Reading an antibody interface with CzrA, mutation by mutation

An arginine sits in a loop of CzrA, an HTH-type transcriptional repressor from Actinomycetes, where both chains of a designed antibody Fv meet it. Here we compare variants of that Fv. Every structure and binding change described is a computational prediction, not an experimental observation.

Target: MTAARLTDEDAATYAGWFKALADPMRVRLLHLLAGELRPMTVGEITEHLPIGQSTVSHHLKTLAEVRFVLAERHGTSTRYEVNTACLDCFPAAVRAILGRP

Starting design: VH: QITLKESGPTLVKPTQTLTLTCSFSGFSLSTKGMGVGWIRQPPGKALEWLALIFWNDSKAHTTSLKTRLTISKDTSKNQVVLTMTNMDPVDTATYYCARGIYSFRRQVTFYDIWGQGTTVTVSS VL: ELVLTQPPSVSAAPGQKVTISCSGSSSDSDLLGVSWYQQLPGTAPKLLIYDNSKRPSGIPDRFSGSKSGTSATLGITGLQTGDEADYYCGTEDSLHGGTVFGGGTELTVL

Binder residues are marked HC (heavy chain) or LC (light chain); unmarked residues, like that arginine, R67, belong to the target. Numbering runs sequentially along each chain. The template is the best design so far.

1. LC S94D changes a CDR-L3 serine whose backbone hydrogen-bonds to R67. Is the variant a stronger or weaker binder than the template? Result: weaker, by prediction. No reliable pose emerges, though an acid may be unwelcome so near E65.

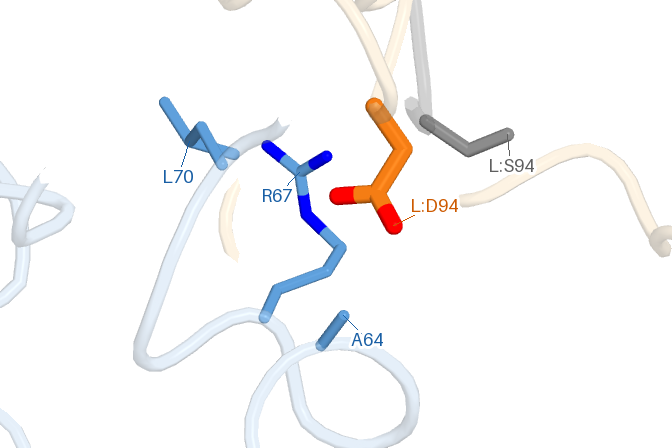
LC S94D laid onto the template's pose near A64, R67 and L70, with the old side chain gray, the new one orange and target residues blue. The close-ups each come from a single predicted structure, whose polar contacts are dashed; the text counts only contacts that most of the models share.

2. LC S94W replaces the same serine beside R67 with tryptophan. Would binding be unaffected? Result: no, it is predicted to drop. The binding geometry is uncertain, so poor accommodation of the rigid ring is only a guess.

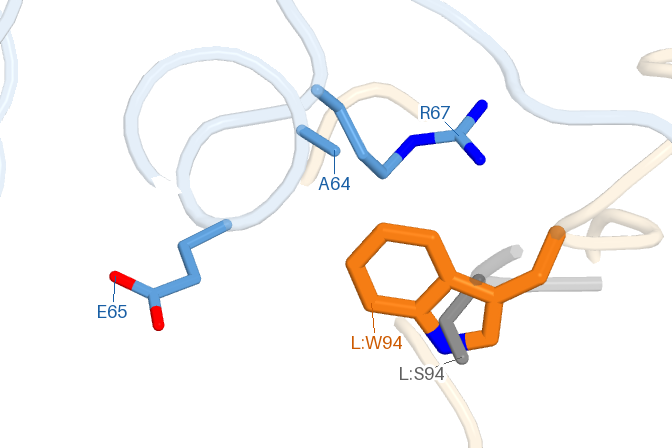
LC S94W beside A64, E65 and R67.

3. HC W55N/Y102I and LC L32E change residues touching D88, the A85–C86 pair and R67, respectively. Is that good or bad news for binding? Result: bad news, as predicted binding suffers. Without a dependable pose, we cannot say which mutation hurts or why.

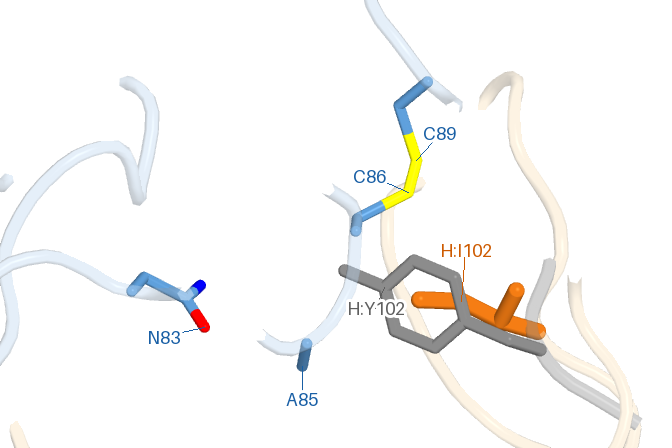
HC Y102I near N83, A85, C86 and C89.

4. HC S58T adds a methyl group to a CDR-H2 serine that hydrogen-bonds to T84 and the A85 backbone. What does it do to the interaction? Result: nothing notable is predicted, and the template stays. Threonine keeps the T84 bond and packs against A85 instead of bonding to it. Gains and losses here and elsewhere apparently balance.

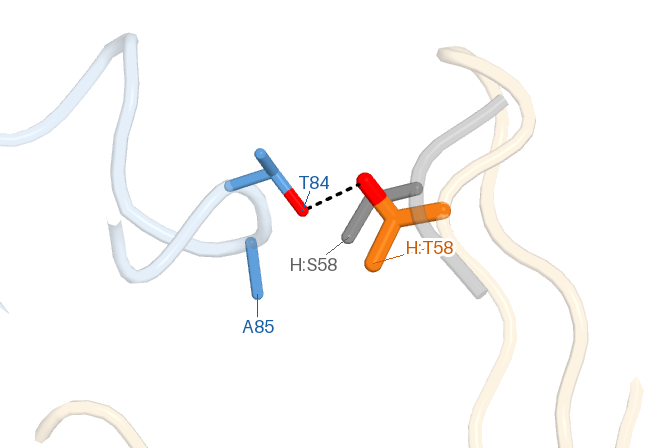
HC S58T beside T84 and A85.

5. HC R105W replaces a CDR-H3 arginine that salt-bridges D10 and rests against T13. Stronger binder or weaker? Result: a weaker one, in the model. No trustworthy pose is available, but trading a charge pair for aromatic bulk may suit this helix poorly.

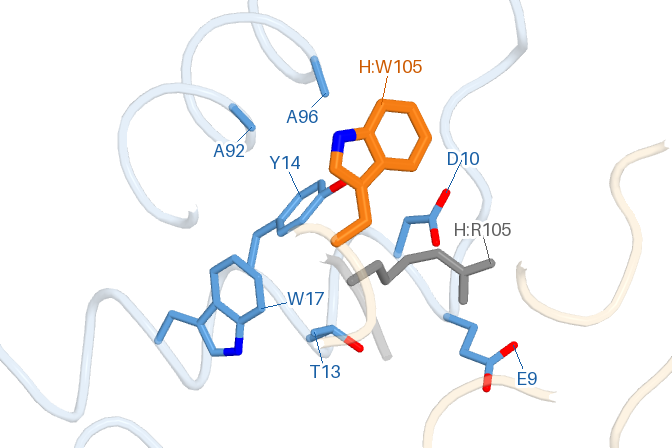
HC R105W among D10, T13, Y14 and W17.

6. LC G97N adds a side chain where a CDR-L3 glycine only grazes L70. Does binding stay the same? Result: no, predicted binding rises, and this becomes the template. Asparagine lies against L70 and hydrogen-bonds to R67 and N83, probably helping by linking two target loops. The LC H96 backbone also gains a bond to R67.

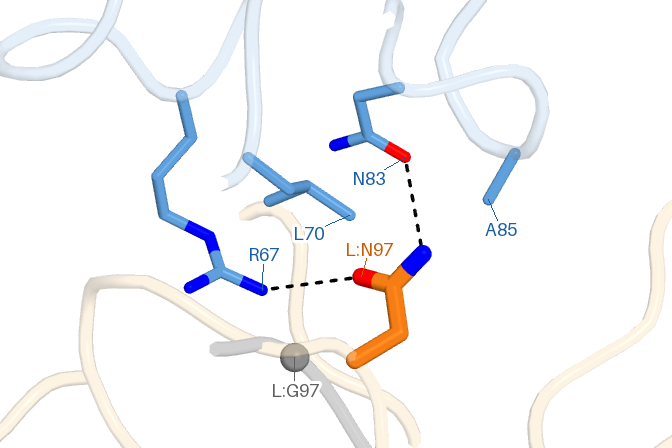
LC G97N with R67, L70 and N83.

7. LC S94R puts arginine where serine's backbone bonds to R67. Good or bad news? Result: good news, as modelled binding rises, and the mutation joins the template. Arginine keeps that bond, lies along E65 and R67, and hydrogen-bonds to the E65 backbone. A flexible, positive side chain plausibly suits this acidic helix end better than aspartate or tryptophan, although those were tried on an earlier template.

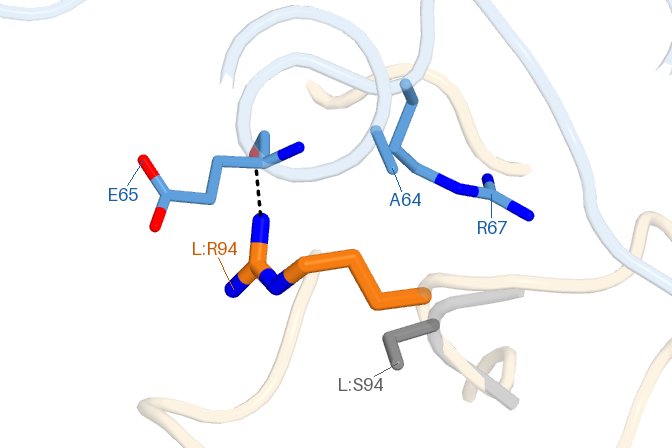
LC S94R beside A64, E65 and R67.

8. HC R105F swaps the arginine paired with D10 for phenylalanine. What happens to the interaction? Result: it is predicted to loosen greatly. The ring touches D10, T13 and Y14, but, as with tryptophan, an aromatic surface seems poor compensation for the salt bridge.

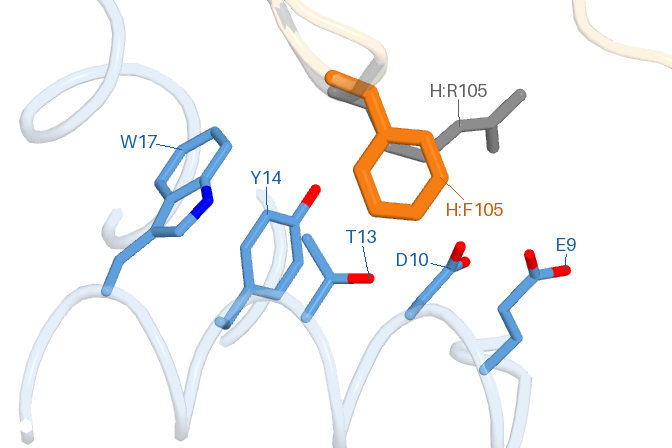
HC R105F near D10, T13 and Y14.

9. HC F104H/R105P and LC H96S replace a phenylalanine against D88 and C89, the arginine paired with D10, and a histidine bonded to R67 and A71. Stronger or weaker than the template? Result: stronger, by prediction, and all three are carried forward. HC H104 hydrogen-bonds to Y14 and contacts W17, C89 and A92. HC P105 nestles against D10, T13, Y14 and W17, while LC S96 keeps only the backbone bond to R67. Neighbouring HC R106 takes over the D10 salt bridge, which may explain why losing the arginine is tolerable here. No single mutation can be credited.

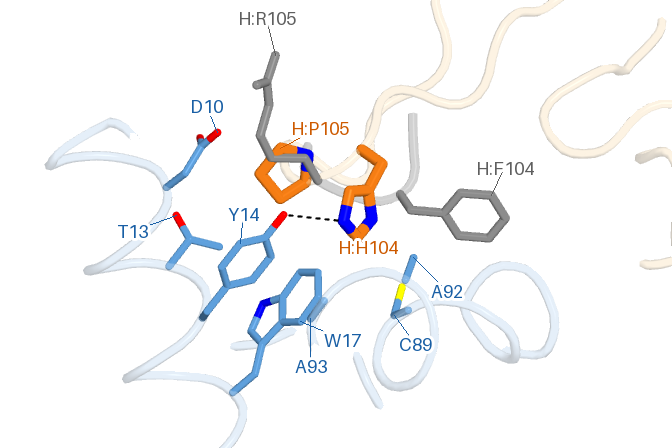
HC F104H/R105P with D10, T13, Y14, W17, C89 and A92.

10. LC L95F enlarges a leucine that touches A71 and bonds to it backbone to backbone. Would binding be unaffected? Result: yes, essentially, in the model, so the template keeps leucine. Phenylalanine preserves both contacts and reaches A64, while HC P105 loses some packing. The backbone bond may matter more than the choice between these side chains.

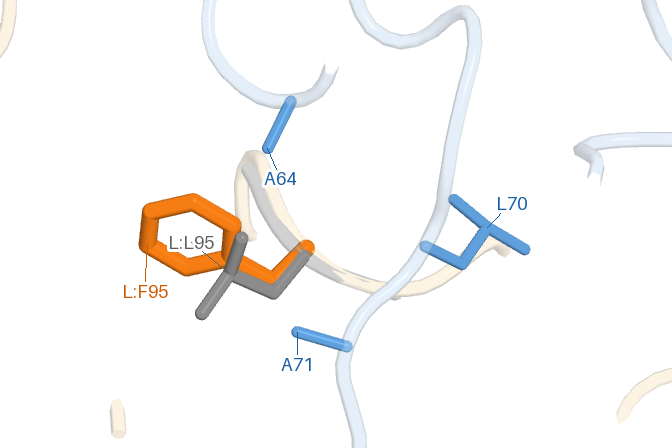
LC L95F near A64, L70 and A71.

11. HC H104W/R106I/Q107F replaces CDR-H3 residues bonded, respectively, to Y14, to E9, D10 and T13, and to V66 and R67. Is the news good or bad? Result: bad, with predicted binding suffering heavily. The complex cannot be placed with confidence. Losing so many polar interactions is a plausible cause, though the mutations are not separated.

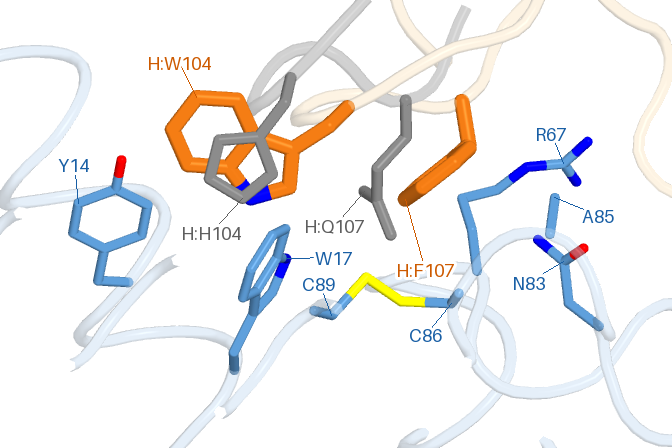
HC H104W/Q107F near Y14, W17, R67 and C86.

12. LC L32I/E92R/D93N alters residues that meet R67 through packing, a salt bridge and a backbone bond, respectively. What does this do to the interaction? Result: the computed interaction loosens sharply. LC I32 has no lasting contact, LC N93 only brushes R67, and LC R92 brings a positive charge up against it. Repulsion probably contributes.

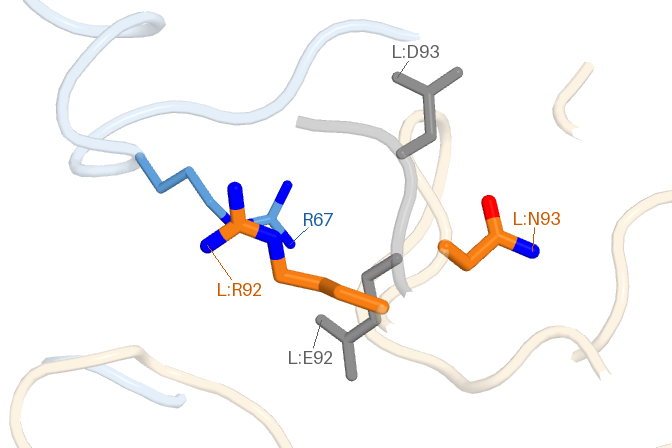
LC E92R/D93N beside R67.

13. LC E92G removes just the side chain that salt-bridges R67. Stronger binder or weaker? Result: far weaker, by prediction. Glycine makes no stable contact, and HC H104 and HC P105 lose some of theirs. This single mutation suggests that the charge pair anchors the wider interface.

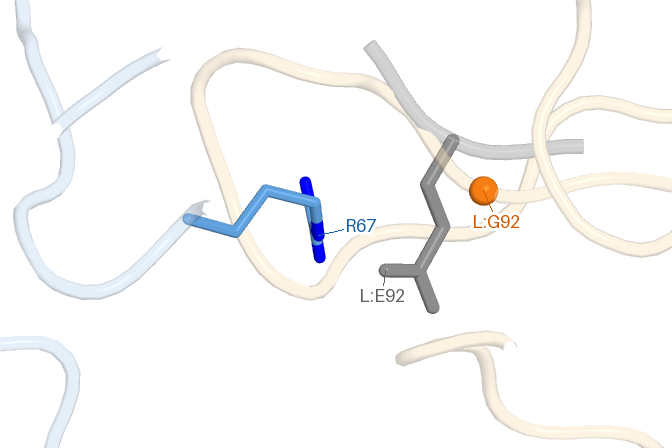
LC E92G beside R67.

14. HC F54L/Y102F and LC R94F change two rings against A85 and the arginine bonded to the E65 backbone. Does binding stay the same? Result: no, it is expected to drop steeply. Both HC positions still touch A85, and LC F94 retains its packing but loses the E65 bond. The salt bridge from HC K32 to D88 also disappears. These polar losses may matter, but blame cannot be assigned.

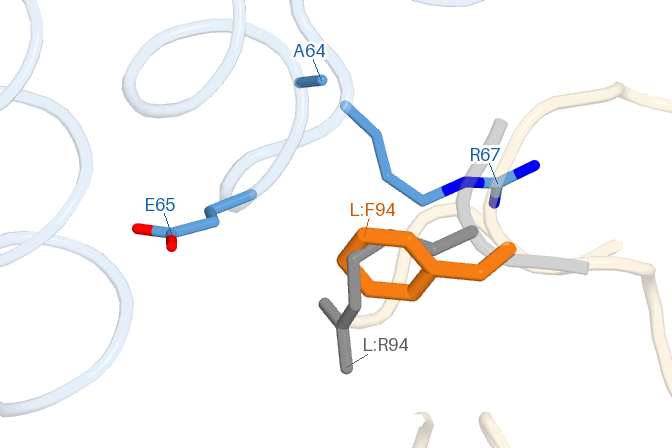
LC R94F beside A64, E65 and R67.

15. HC K32E/N56I and LC L95V change the lysine paired with D88, an asparagine bonded to the T84 backbone, and the leucine against A71. Good news or bad? Result: bad, as modelled binding falls a long way. There is no convincing pose to inspect, although placing an acid near D88 is one suspect.

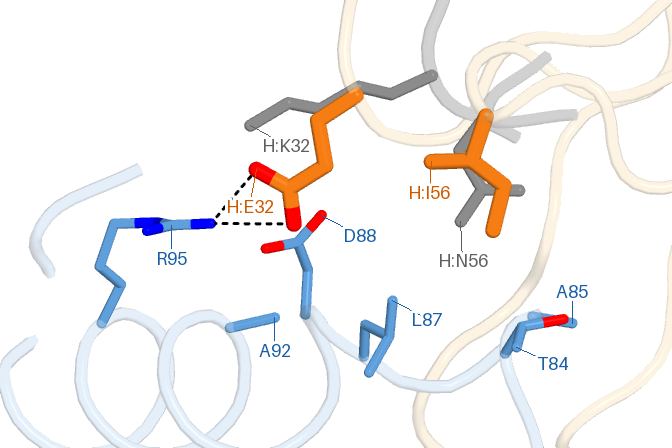
HC K32E/N56I near T84, L87, D88 and R95.

16. HC N56M/R106Y and LC E92T replace the partners of the T84 backbone, the acids E9 and D10, and R67. What happens to the interaction? Result: it loosens, in the prediction. HC M56 rests against T84 and L87, HC Y106 hydrogen-bonds to E9, and LC T92 scarcely reaches R67. The new contacts probably fail to repay the lost salt bridges.

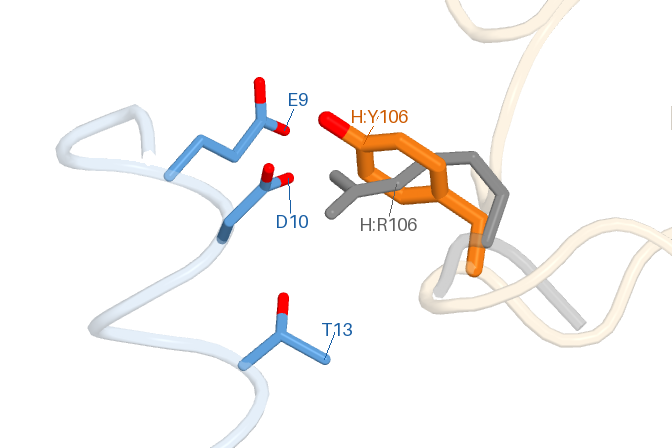
HC R106Y near E9, D10 and T13.

The best overall is design 9, which carries HC F104H/R105P and LC S94R/H96S/G97N. It is predicted to bind far better than the start, with moderate confidence in the modelled interface.

Final design: VH: QITLKESGPTLVKPTQTLTLTCSFSGFSLSTKGMGVGWIRQPPGKALEWLALIFWNDSKAHTTSLKTRLTISKDTSKNQVVLTMTNMDPVDTATYYCARGIYSHPRQVTFYDIWGQGTTVTVSS VL: ELVLTQPPSVSAAPGQKVTISCSGSSSDSDLLGVSWYQQLPGTAPKLLIYDNSKRPSGIPDRFSGSKSGTSATLGITGLQTGDEADYYCGTEDRLSNGTVFGGGTELTVL

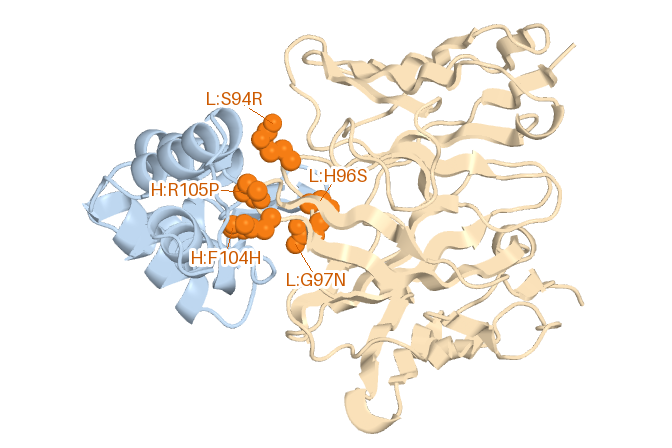
The whole final complex, with the target pale blue, the binder pale orange and side chains that differ from the start as orange spheres.

What does CzrA want from a binder? The predictions favor surrounding R67 with glutamate at LC 92, asparagine at LC 97 and backbone hydrogen bonds from CDR-L3, plus arginine at LC 94 reaching toward E65. Single mutations support all three side chains.

On the heavy chain, they favor histidine at 104 and compact proline at 105 against the helix bearing Y14 and W17, arginine at 106 for E9 and D10, and glutamine at 107 beside V66. HC K32 pairs with D88, and small polar side chains at HC 56 and HC 58 meet T84. These preferences rest mostly on contacts and grouped mutations, so they are less certain.

The predictions argue against removing the acid at LC 92, putting aspartate or tryptophan at LC 94, or placing a large aromatic ring at HC 105. Where the binder pairs with a target charge, they favor keeping that charge partnered.